Substitutions in a Minibinder Against a SnoaL-like Protein

A tryptophan, its broad ring carried on a strand beside a leucine-rich helix, marked the binding site on the target, a SnoaL-like domain-containing protein from Atheliaceae. The structures described here were computed, and every outcome was a prediction drawn from a modelled interface rather than a measurement.

Target sequence: MGQTPLQSAAESLFADIAAQKTPQSLLSHFSTTETVTIQHNYVHSTSPHLFVGLHAVRSYFDLLALHWTRDDMQIQECSDDADKRQVVVKASVRWTWRRSKKSWREEFTCTLDFDEWLKVSKFVVESSPPENNCVMLAVEDMTV

Starting binder sequence: ETEEERKAAYAKVYIFFAYKGFAENGPDAKINGITLKELIELAKKYKNGEVSYDELIRILEAA

The predicted pose of the binder on its target:
């Protein structure tokens, strides 16, 4: 089963995320030559949540590790577009709140843009909120 | 990169993750000990300068 260099880079990042590597270790996957971003899109939202810079990427993973554990990550699809230096990953993961011990499974699509050294420059996550939950639409009004 | 830039990034991501918790658990849940309505007001006060970074983090982490 042949993997492209882009697919290998994307799967390496998600393998390290699944292994709960430290935020400092995860940062090694991100570009130091381009401005990096993390962005969250929700279905029907018009105001994406955009976090810019390596400090924001560090904060993202620091806070993720501080409040949640993650396990049972399953990568369902991993497809690349070499012309765009882009990989689309469809996956799921089980989250557990450290404080409450409550767990749930999130299914997501992640689009990764890479720089010429196969480091992530853009990390876009798209997920759906649970049914009958309009929290992100309400928050959208407050962030505009 | 300044300390204030680092704090601003951390605060922005923290507030987002608190909102994401309500999106995943429902608007009636208490996440980190506060309600969604309380989180919205806290975020507004922080943005307006009425609540300091240290107070914001204290509330989010204690709750």
């Amino acid at each position: 089963m042949g993997q492209t260099p882009l697919q290998s880079a994307a799967e390496s990042l998600f393998a390290d995320i699944a292994a709960q590597k430290t935020p400092q270790s995860l940062l090694s996957h991100f570009s130091t030559t381009e401005t990096v971003t993390i962005q969250h899109n929700y279905v029907h939202s018009t105001s994406p949540h955009l976090f810019v810079g390596l400090h924001a990427v560090r904060s993202y993973f620091d806070l993720l590790a501080l409040h949640w554990t993650r396990d049972d990550m399953q990568i369902q699809e991993c497809s690349d577009d070499a012309d765009k230096r882009q990989v689309v990953v469809k996956a799921s993961v089980r989250w557990t709140w450290r404080r409450s011990k409550k767990s749930w499974r999130e299914e997501f699509t992640c689009t990764l843009d890479f720089d010429e050294w196969l480091k992530v420059s853009k990390f876009v996550v798209e997920s759906s909120p649970p049914e009958n939950n309009c929290v992100m639409l309400a928050v959208e009004d407050m962030t505009v | 990169e300044t300390e204030e830039e680092r704090k601003a990034a951390y605060a922005k991501v923290y507030i987002f993750f608190a909102y994401k918790g309500f999106a995943e658990n429902g608007p009636d849940a208490k996440i980190n000990g506060i309600t969604l309505k309380e989180l919205i007001e806290l975020a507004k006060k922080y943005k307006n300068g009425e609540v300091s970074y240290d107070e914001l983090i204290r509330i989010l982490e204690a709750a």

The 63-residue binder laid its first helix across the site. Binder Val13 and Phe17 rested against target Tyr60 and Leu63, with Phe17 also reaching the tryptophan, Trp68. Each variant was compared with the parent sequence, meaning the best design up to that point. All substitutions were in the binder.

1. With Ala23Asp and Ala63Ser, the modelled interface deteriorated. Ala23, in the first helix, had touched target Val135 and Met136 and made a backbone hydrogen bond to Asn133, while the backbone of terminal Ala63 had bonded to target Arg99. The variant could not be placed reliably, possibly because a carboxylate suited that nonpolar patch poorly.

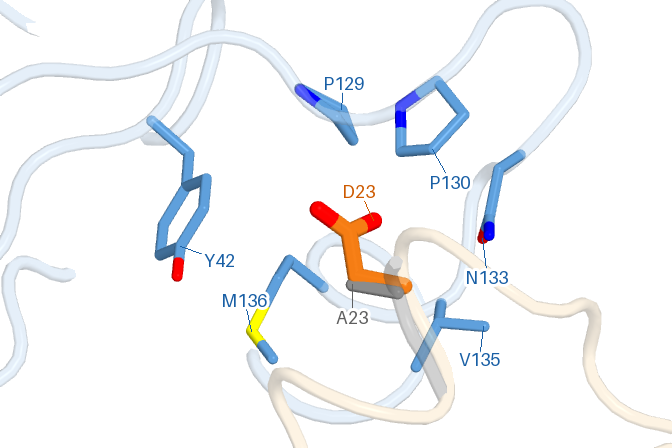
Ala23Asp near target Asn133, Val135 and Met136, laid onto the parent's pose, with the old side chain grey, the new one orange and target residues blue. In every panel, a dashed line is a polar contact in that particular model; a bond that most other predictions lack is treated as absent in the text.

2. Tyr19Arg and Ala62Trp worsened the modelled interface. Tyr19 had lain against target Met136 and Val139, whereas Ala62, in the third helix, had no consistent partner. No dependable pose emerged, so the cause could have been either the charge beside hydrophobic residues or the added bulk.

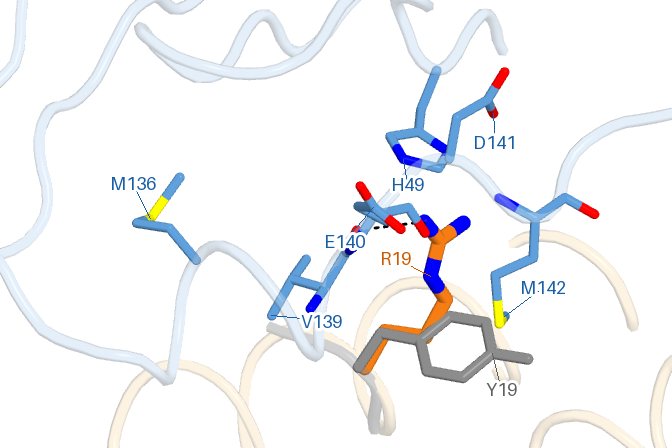
Tyr19Arg beside target Met136, Val139 and Met142.

3. The modelled interface declined with Ala9Val and Lys12Tyr. Ala9 had fitted against target His55 and Ala56, and Lys12 had combined contact with target Phe51 and a hydrogen bond to the Leu50 backbone. The variant's position was uncertain. Valine might have crowded its neighbours, and a rigid ring might not have matched lysine's reach.

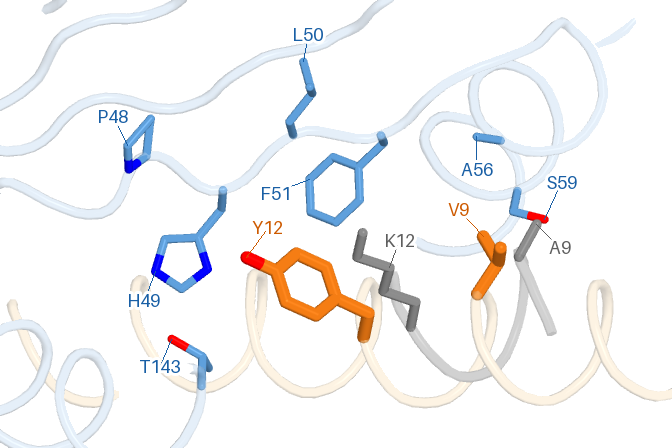
Lys12Tyr and Ala9Val, laid onto the parent's pose, near target Leu50, Phe51 and Ala56.

4. Phe17Leu and Ile31Leu improved the modelled interface greatly. Leu17 retained target Leu63 and Leu64 but drew back from Tyr60 and Trp68. In the binder's loop, Leu31 met target Trp97, where isoleucine had found no steady partner. Binder Lys12, Lys20 and Asn25 also gained contacts with target Val144, Trp68 and Lys102, respectively. A smaller residue at 17 may have let the helix settle, but the new loop contact could equally have helped. This variant became the parent sequence.

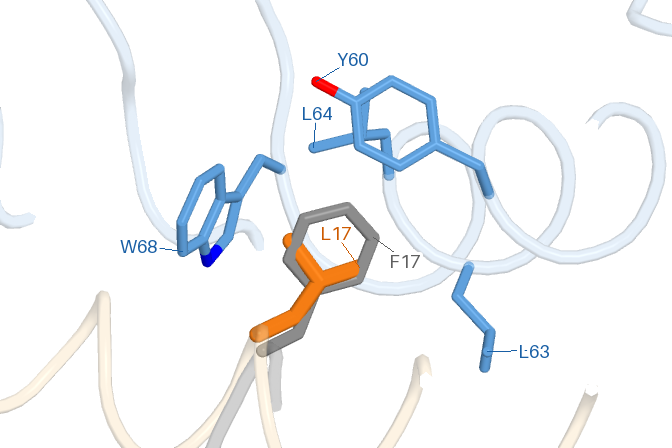
Phe17Leu among target Tyr60, Leu63, Leu64 and Trp68.

5. After Tyr19Leu and Asn25Leu, the modelled interface was poorer. Leu19 kept target Val139 but exchanged Met136 for Val135, and Leu25 added target Trp97 to the existing Lys102 contact. Binder Lys12, Pro27 and Ile40 each lost some packing, suggesting that local hydrophobic gains came at a cost to the wider fit.

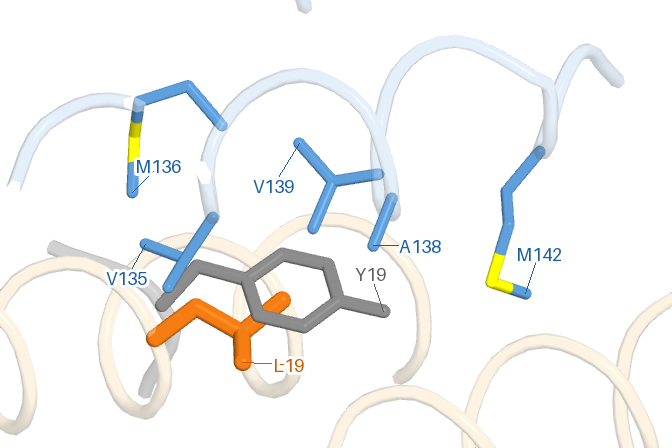
Tyr19Leu beside target Val135, Met136 and Val139.

6. Glu1Asp and Lys12Tyr caused a large deterioration in the modelled interface. Terminal Glu1 had touched target His55, and Lys12 had linked the target's Leu50 backbone, Phe51 and Val144. As in variant 3, no reliable pose was found, which cast suspicion on the shared tyrosine without isolating it.

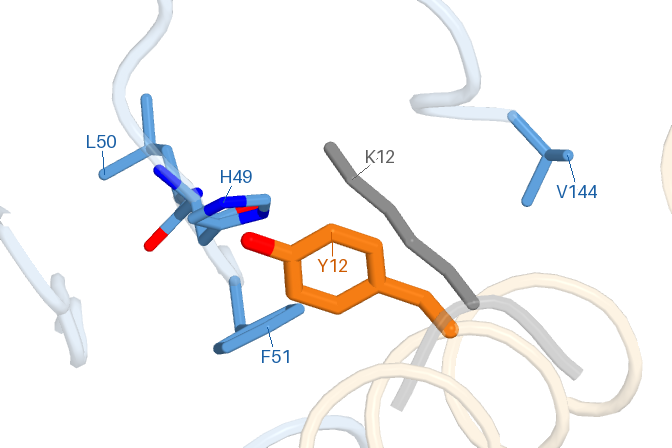
Lys12Tyr, laid onto the parent's pose, near target Leu50, Phe51 and Val144.

7. The modelled interface deteriorated sharply with Lys44Glu and Lys47Arg, both in the second helix. Lys44 had rested on target Met142, while Lys47 had only grazed the target's tail. The variant had no trustworthy placement. Glutamate might have been repelled by target Asp141, although such sparse contacts explained little.

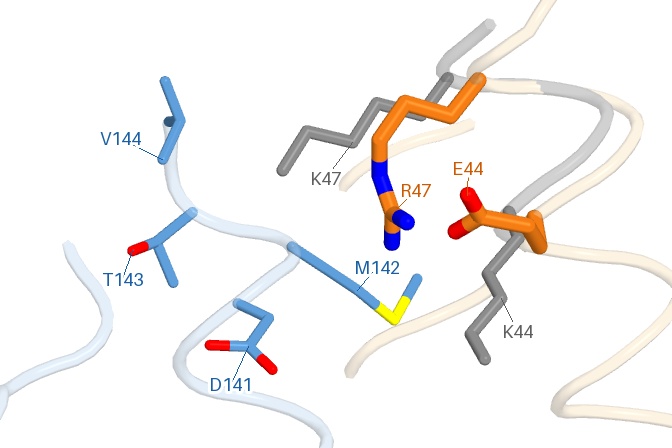
Lys47Arg and Lys44Glu beside target Asp141, Met142, Thr143 and Val144.

8. Arg6Lys and Asn25Gln left the modelled interface much worse. Lys6 only brushed target His55, against which arginine had packed, and Gln25 moved from target Lys102 to Trp104. Binder Ile40 lost target Val139, although backbone hydrogen bonds to target Asn133 appeared. These mixed changes did not account for so large a decline.

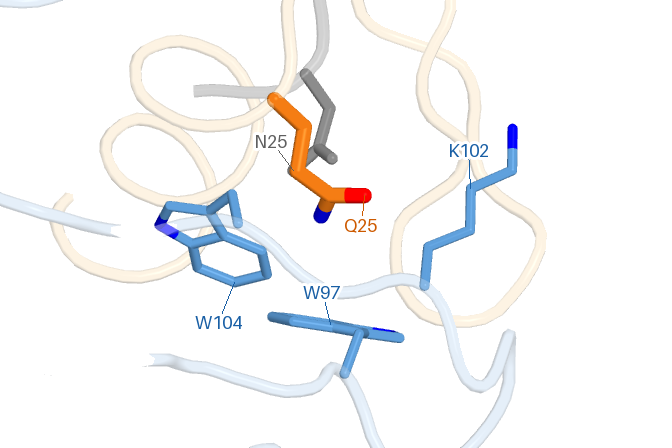
Asn25Gln near target Trp97, Lys102 and Trp104.

9. With Lys12Arg and Glu61Lys, the modelled interface worsened considerably. Arg12 still touched target Phe51 but lost Val144 and the hydrogen bond to the Leu50 backbone. Lys61, in the third helix, reached target Leu66, where glutamate had merely skimmed Arg99. Positive charge alone was apparently insufficient at position 12, perhaps because the bond depended on lysine's length and compact tip.

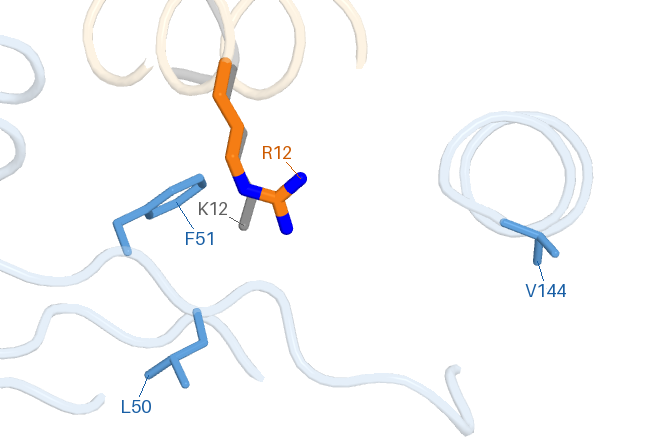
Lys12Arg beside target Leu50, Phe51 and Val144.

10. Tyr14Leu and Tyr19Leu degraded the modelled interface substantially. Leu14 kept target Leu63 but lost both packing and a hydrogen bond with His67. Leu19 touched target Val135, Val139 and Met142 but again gave up Met136, and the second helix lost contacts with Val139 and Met142. Leucine probably lacked the reach of these tyrosines, and it had no hydroxyl to offer.

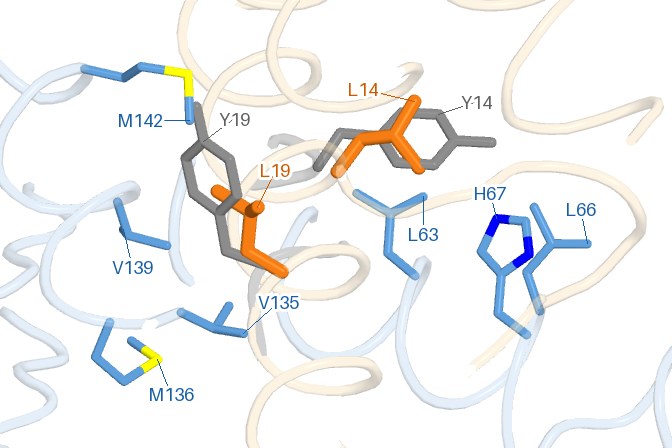
Tyr19Leu and Tyr14Leu with target Leu63, His67, Val135, Met136 and Val139.

11. A steep decline in the modelled interface followed Glu1Asp and Glu24Pro. Glu1 had touched target His55, and Glu24 had lain against target Trp104, close to the like charge of Glu106. The variant could not be positioned with confidence. Proline removed that charge but, lacking a backbone amide hydrogen, may have distorted the end of the first helix.

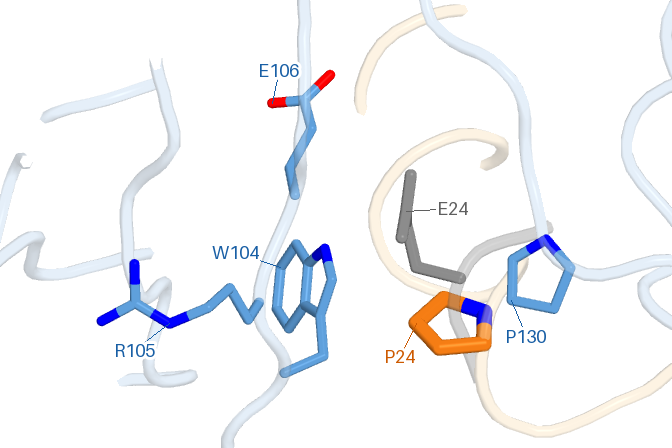
Glu24Pro near target Trp104, Glu106 and Pro130.

12. Lys20Val and Ala43Lys made the modelled interface far worse. Lys20 had packed against target Trp68, hydrogen-bonded to Tyr42 and formed a salt bridge with Glu106, while Ala43 had scarcely reached target Val144. No convincing pose remained. Short, nonpolar valine could have made neither polar interaction, though the new lysine might also have interfered.

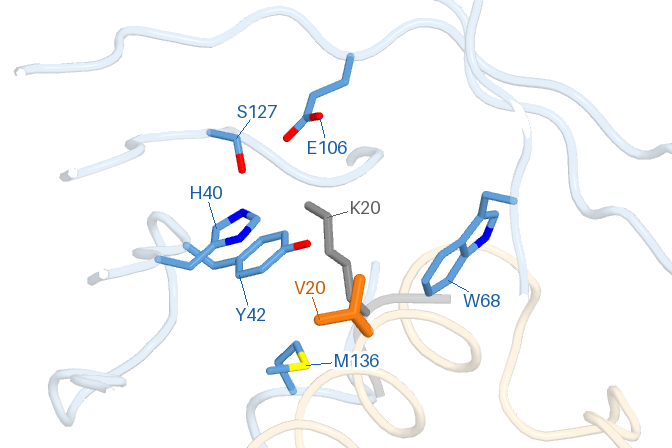
Lys20Val among target Tyr42, Trp68 and Glu106.

13. The modelled interface deteriorated severely with Phe16Tyr and Lys20Glu. Phe16 had nestled among target His40, Tyr42, His49, Phe51 and Met136, and Lys20 had paired with target Glu106. The variant's pose was unresolved. Plausibly the added hydroxyl lacked room, or the reversed charge turned attraction into repulsion.

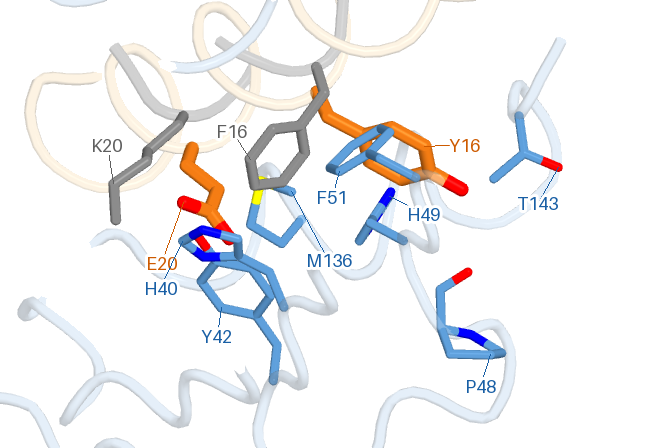
Phe16Tyr and Lys20Glu, laid onto the parent's pose, with target His40, Tyr42, His49 and Phe51.

14. Lys12Met and Lys20Tyr brought a marked deterioration of the modelled interface, with no reliable pose. Both replacements offered nonpolar surface, but they removed the amino groups that had engaged the target's Leu50 backbone and Glu106. Packing alone seemed an inadequate substitute at one or both positions.

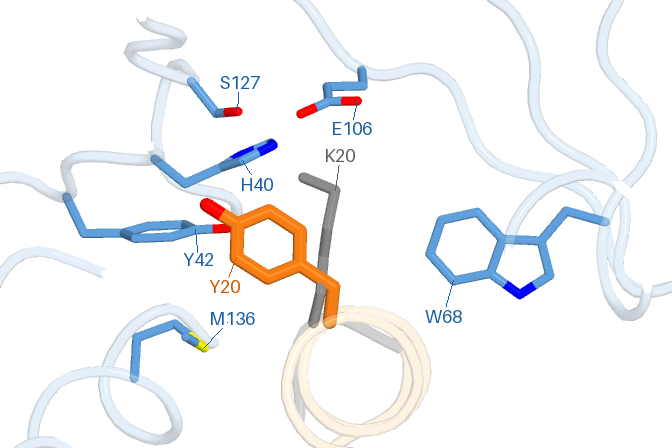
Lys20Tyr, laid onto the parent's pose, near target Tyr42, Trp68 and Glu106.

15. With Tyr10Thr and Phe16Asn, the modelled interface fell far below that of the parent sequence. Tyr10 had covered target Ser59 and Leu63, and Phe16 had occupied the aromatic cluster around target Phe51. The binder could no longer be placed with any certainty, probably because small polar side chains left these surfaces poorly covered.

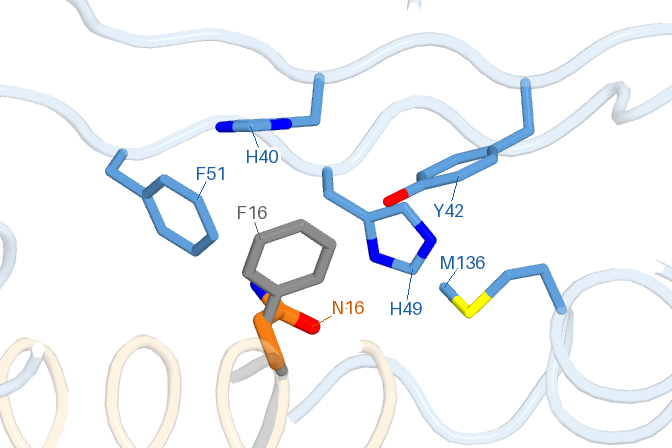
Phe16Asn, laid onto the parent's pose, among target His40, Tyr42, His49 and Phe51.

16. With Ala18Phe and Glu24Tyr, the modelled interface improved. Phe18 reached target Trp97, whereas alanine had made no lasting contact. Tyr24 kept target Trp104, added packing with Glu106, Pro129 and Pro130, and hydrogen-bonded to Ser127. Broader aromatic contact and relief of the repulsion with Glu106 probably outweighed the losses, which included the bond from binder Lys20 to target Tyr42. The contributions of the substitutions could not be separated. This variant became the parent sequence.

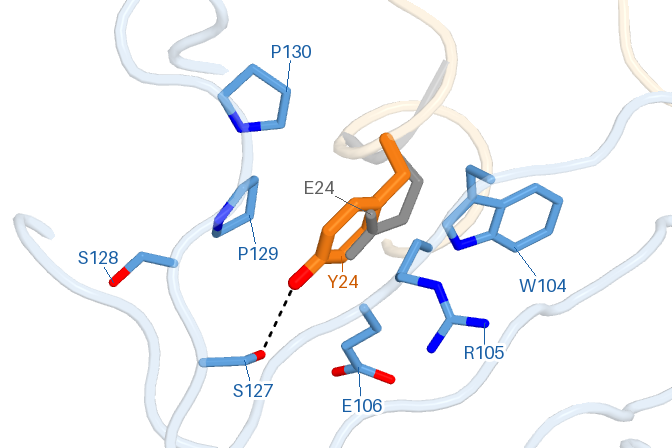
Glu24Tyr with target Trp104, Glu106, Ser127, Pro129 and Pro130.

17. Phe16Met and Leu17Phe worsened the modelled interface greatly. Met16 exchanged target Tyr42 for Tyr60. The restored Phe17 also touched Tyr60 but lost the contact with target His67, and binder Tyr24 lost its bond to target Ser127. The result agreed with variant 4 in suggesting leucine at 17, though losing the ring at 16 could also have explained it.

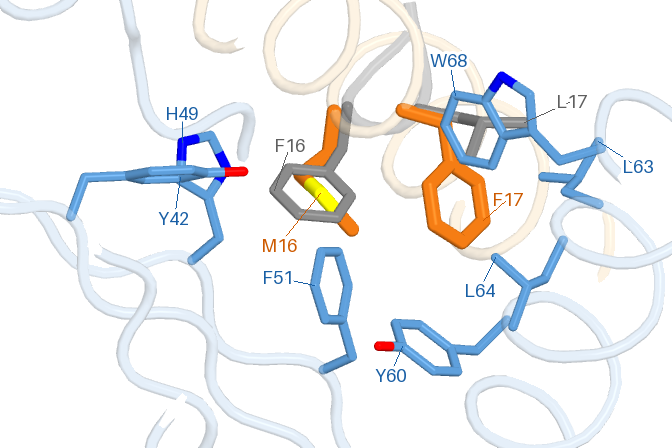
Phe16Met and Leu17Phe with target Tyr42, Phe51, Tyr60, Leu63 and Trp68.

18. The modelled interface deteriorated heavily with Glu1Pro and Leu17Tyr. Pro1 touched target Val52 instead of His55. Tyr17 left target Leu63 and His67, reached His40 and Trp95, and hydrogen-bonded to Glu106. The whole pose shifted, and binder Lys12 lost its bond to the target's Leu50 backbone. The larger, polar ring may have found new partners only by displacing the helix.

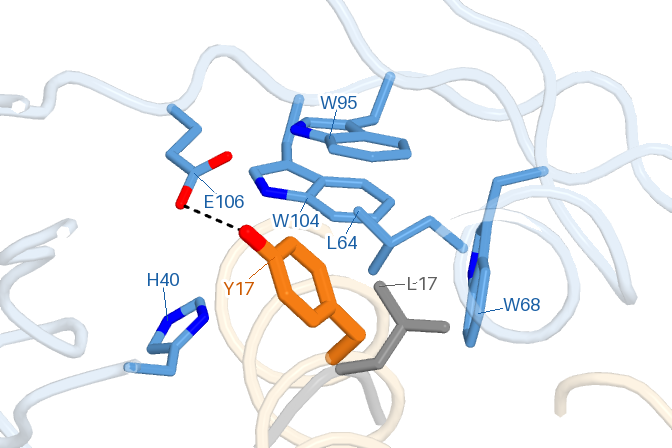
Leu17Tyr near target His40, Leu64, Trp68, Trp95 and Glu106, with the old binder laid onto the new pose.

Variant 16 was the best design overall, carrying Phe17Leu, Ala18Phe, Glu24Tyr and Ile31Leu. Its interface was confidently predicted and, as modelled, far better than the starting one.

Final binder sequence: ETEEERKAAYAKVYIFLFYKGFAYNGPDAKLNGITLKELIELAKKYKNGEVSYDELIRILEAA

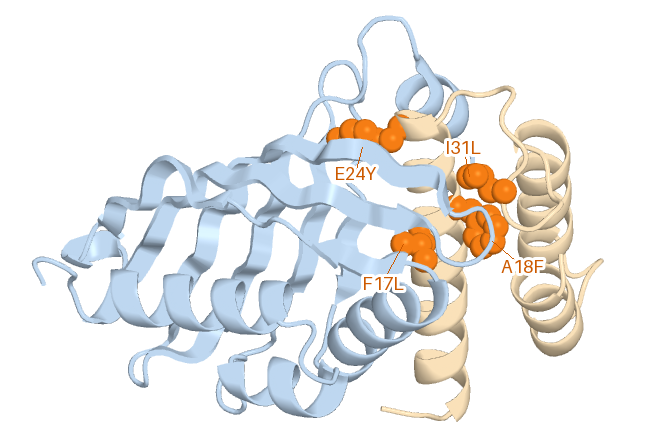
The final complex, with the target pale blue, the binder pale orange and the side chains that differ from the start as orange spheres.

Because substitutions came in pairs, the preference at each position remained an inference. The predictions favoured a first helix with a hydrophobic centre: Val13 and Leu17 against the target helix bearing Leu63, and Phe16 among target His40, Tyr42, His49 and Phe51. Around this centre they favoured tyrosines at binder positions 10, 14 and 19, and lysines at 12 and 20 to reach the target's Leu50 backbone and Glu106. The best model also placed Phe18 and Leu31 against target Trp97, Tyr24 against target Trp104 and the nearby prolines, and a small alanine at 23 beside target Val135.

The predictions weighed against an aromatic ring at binder position 17, acidic residues facing target Glu106, charge beside target Val135 and Met136, and proline at binder position 24. They also disfavoured every variant that replaced binder Lys12, Phe16, Tyr19 or Lys20, even with a chemically similar residue.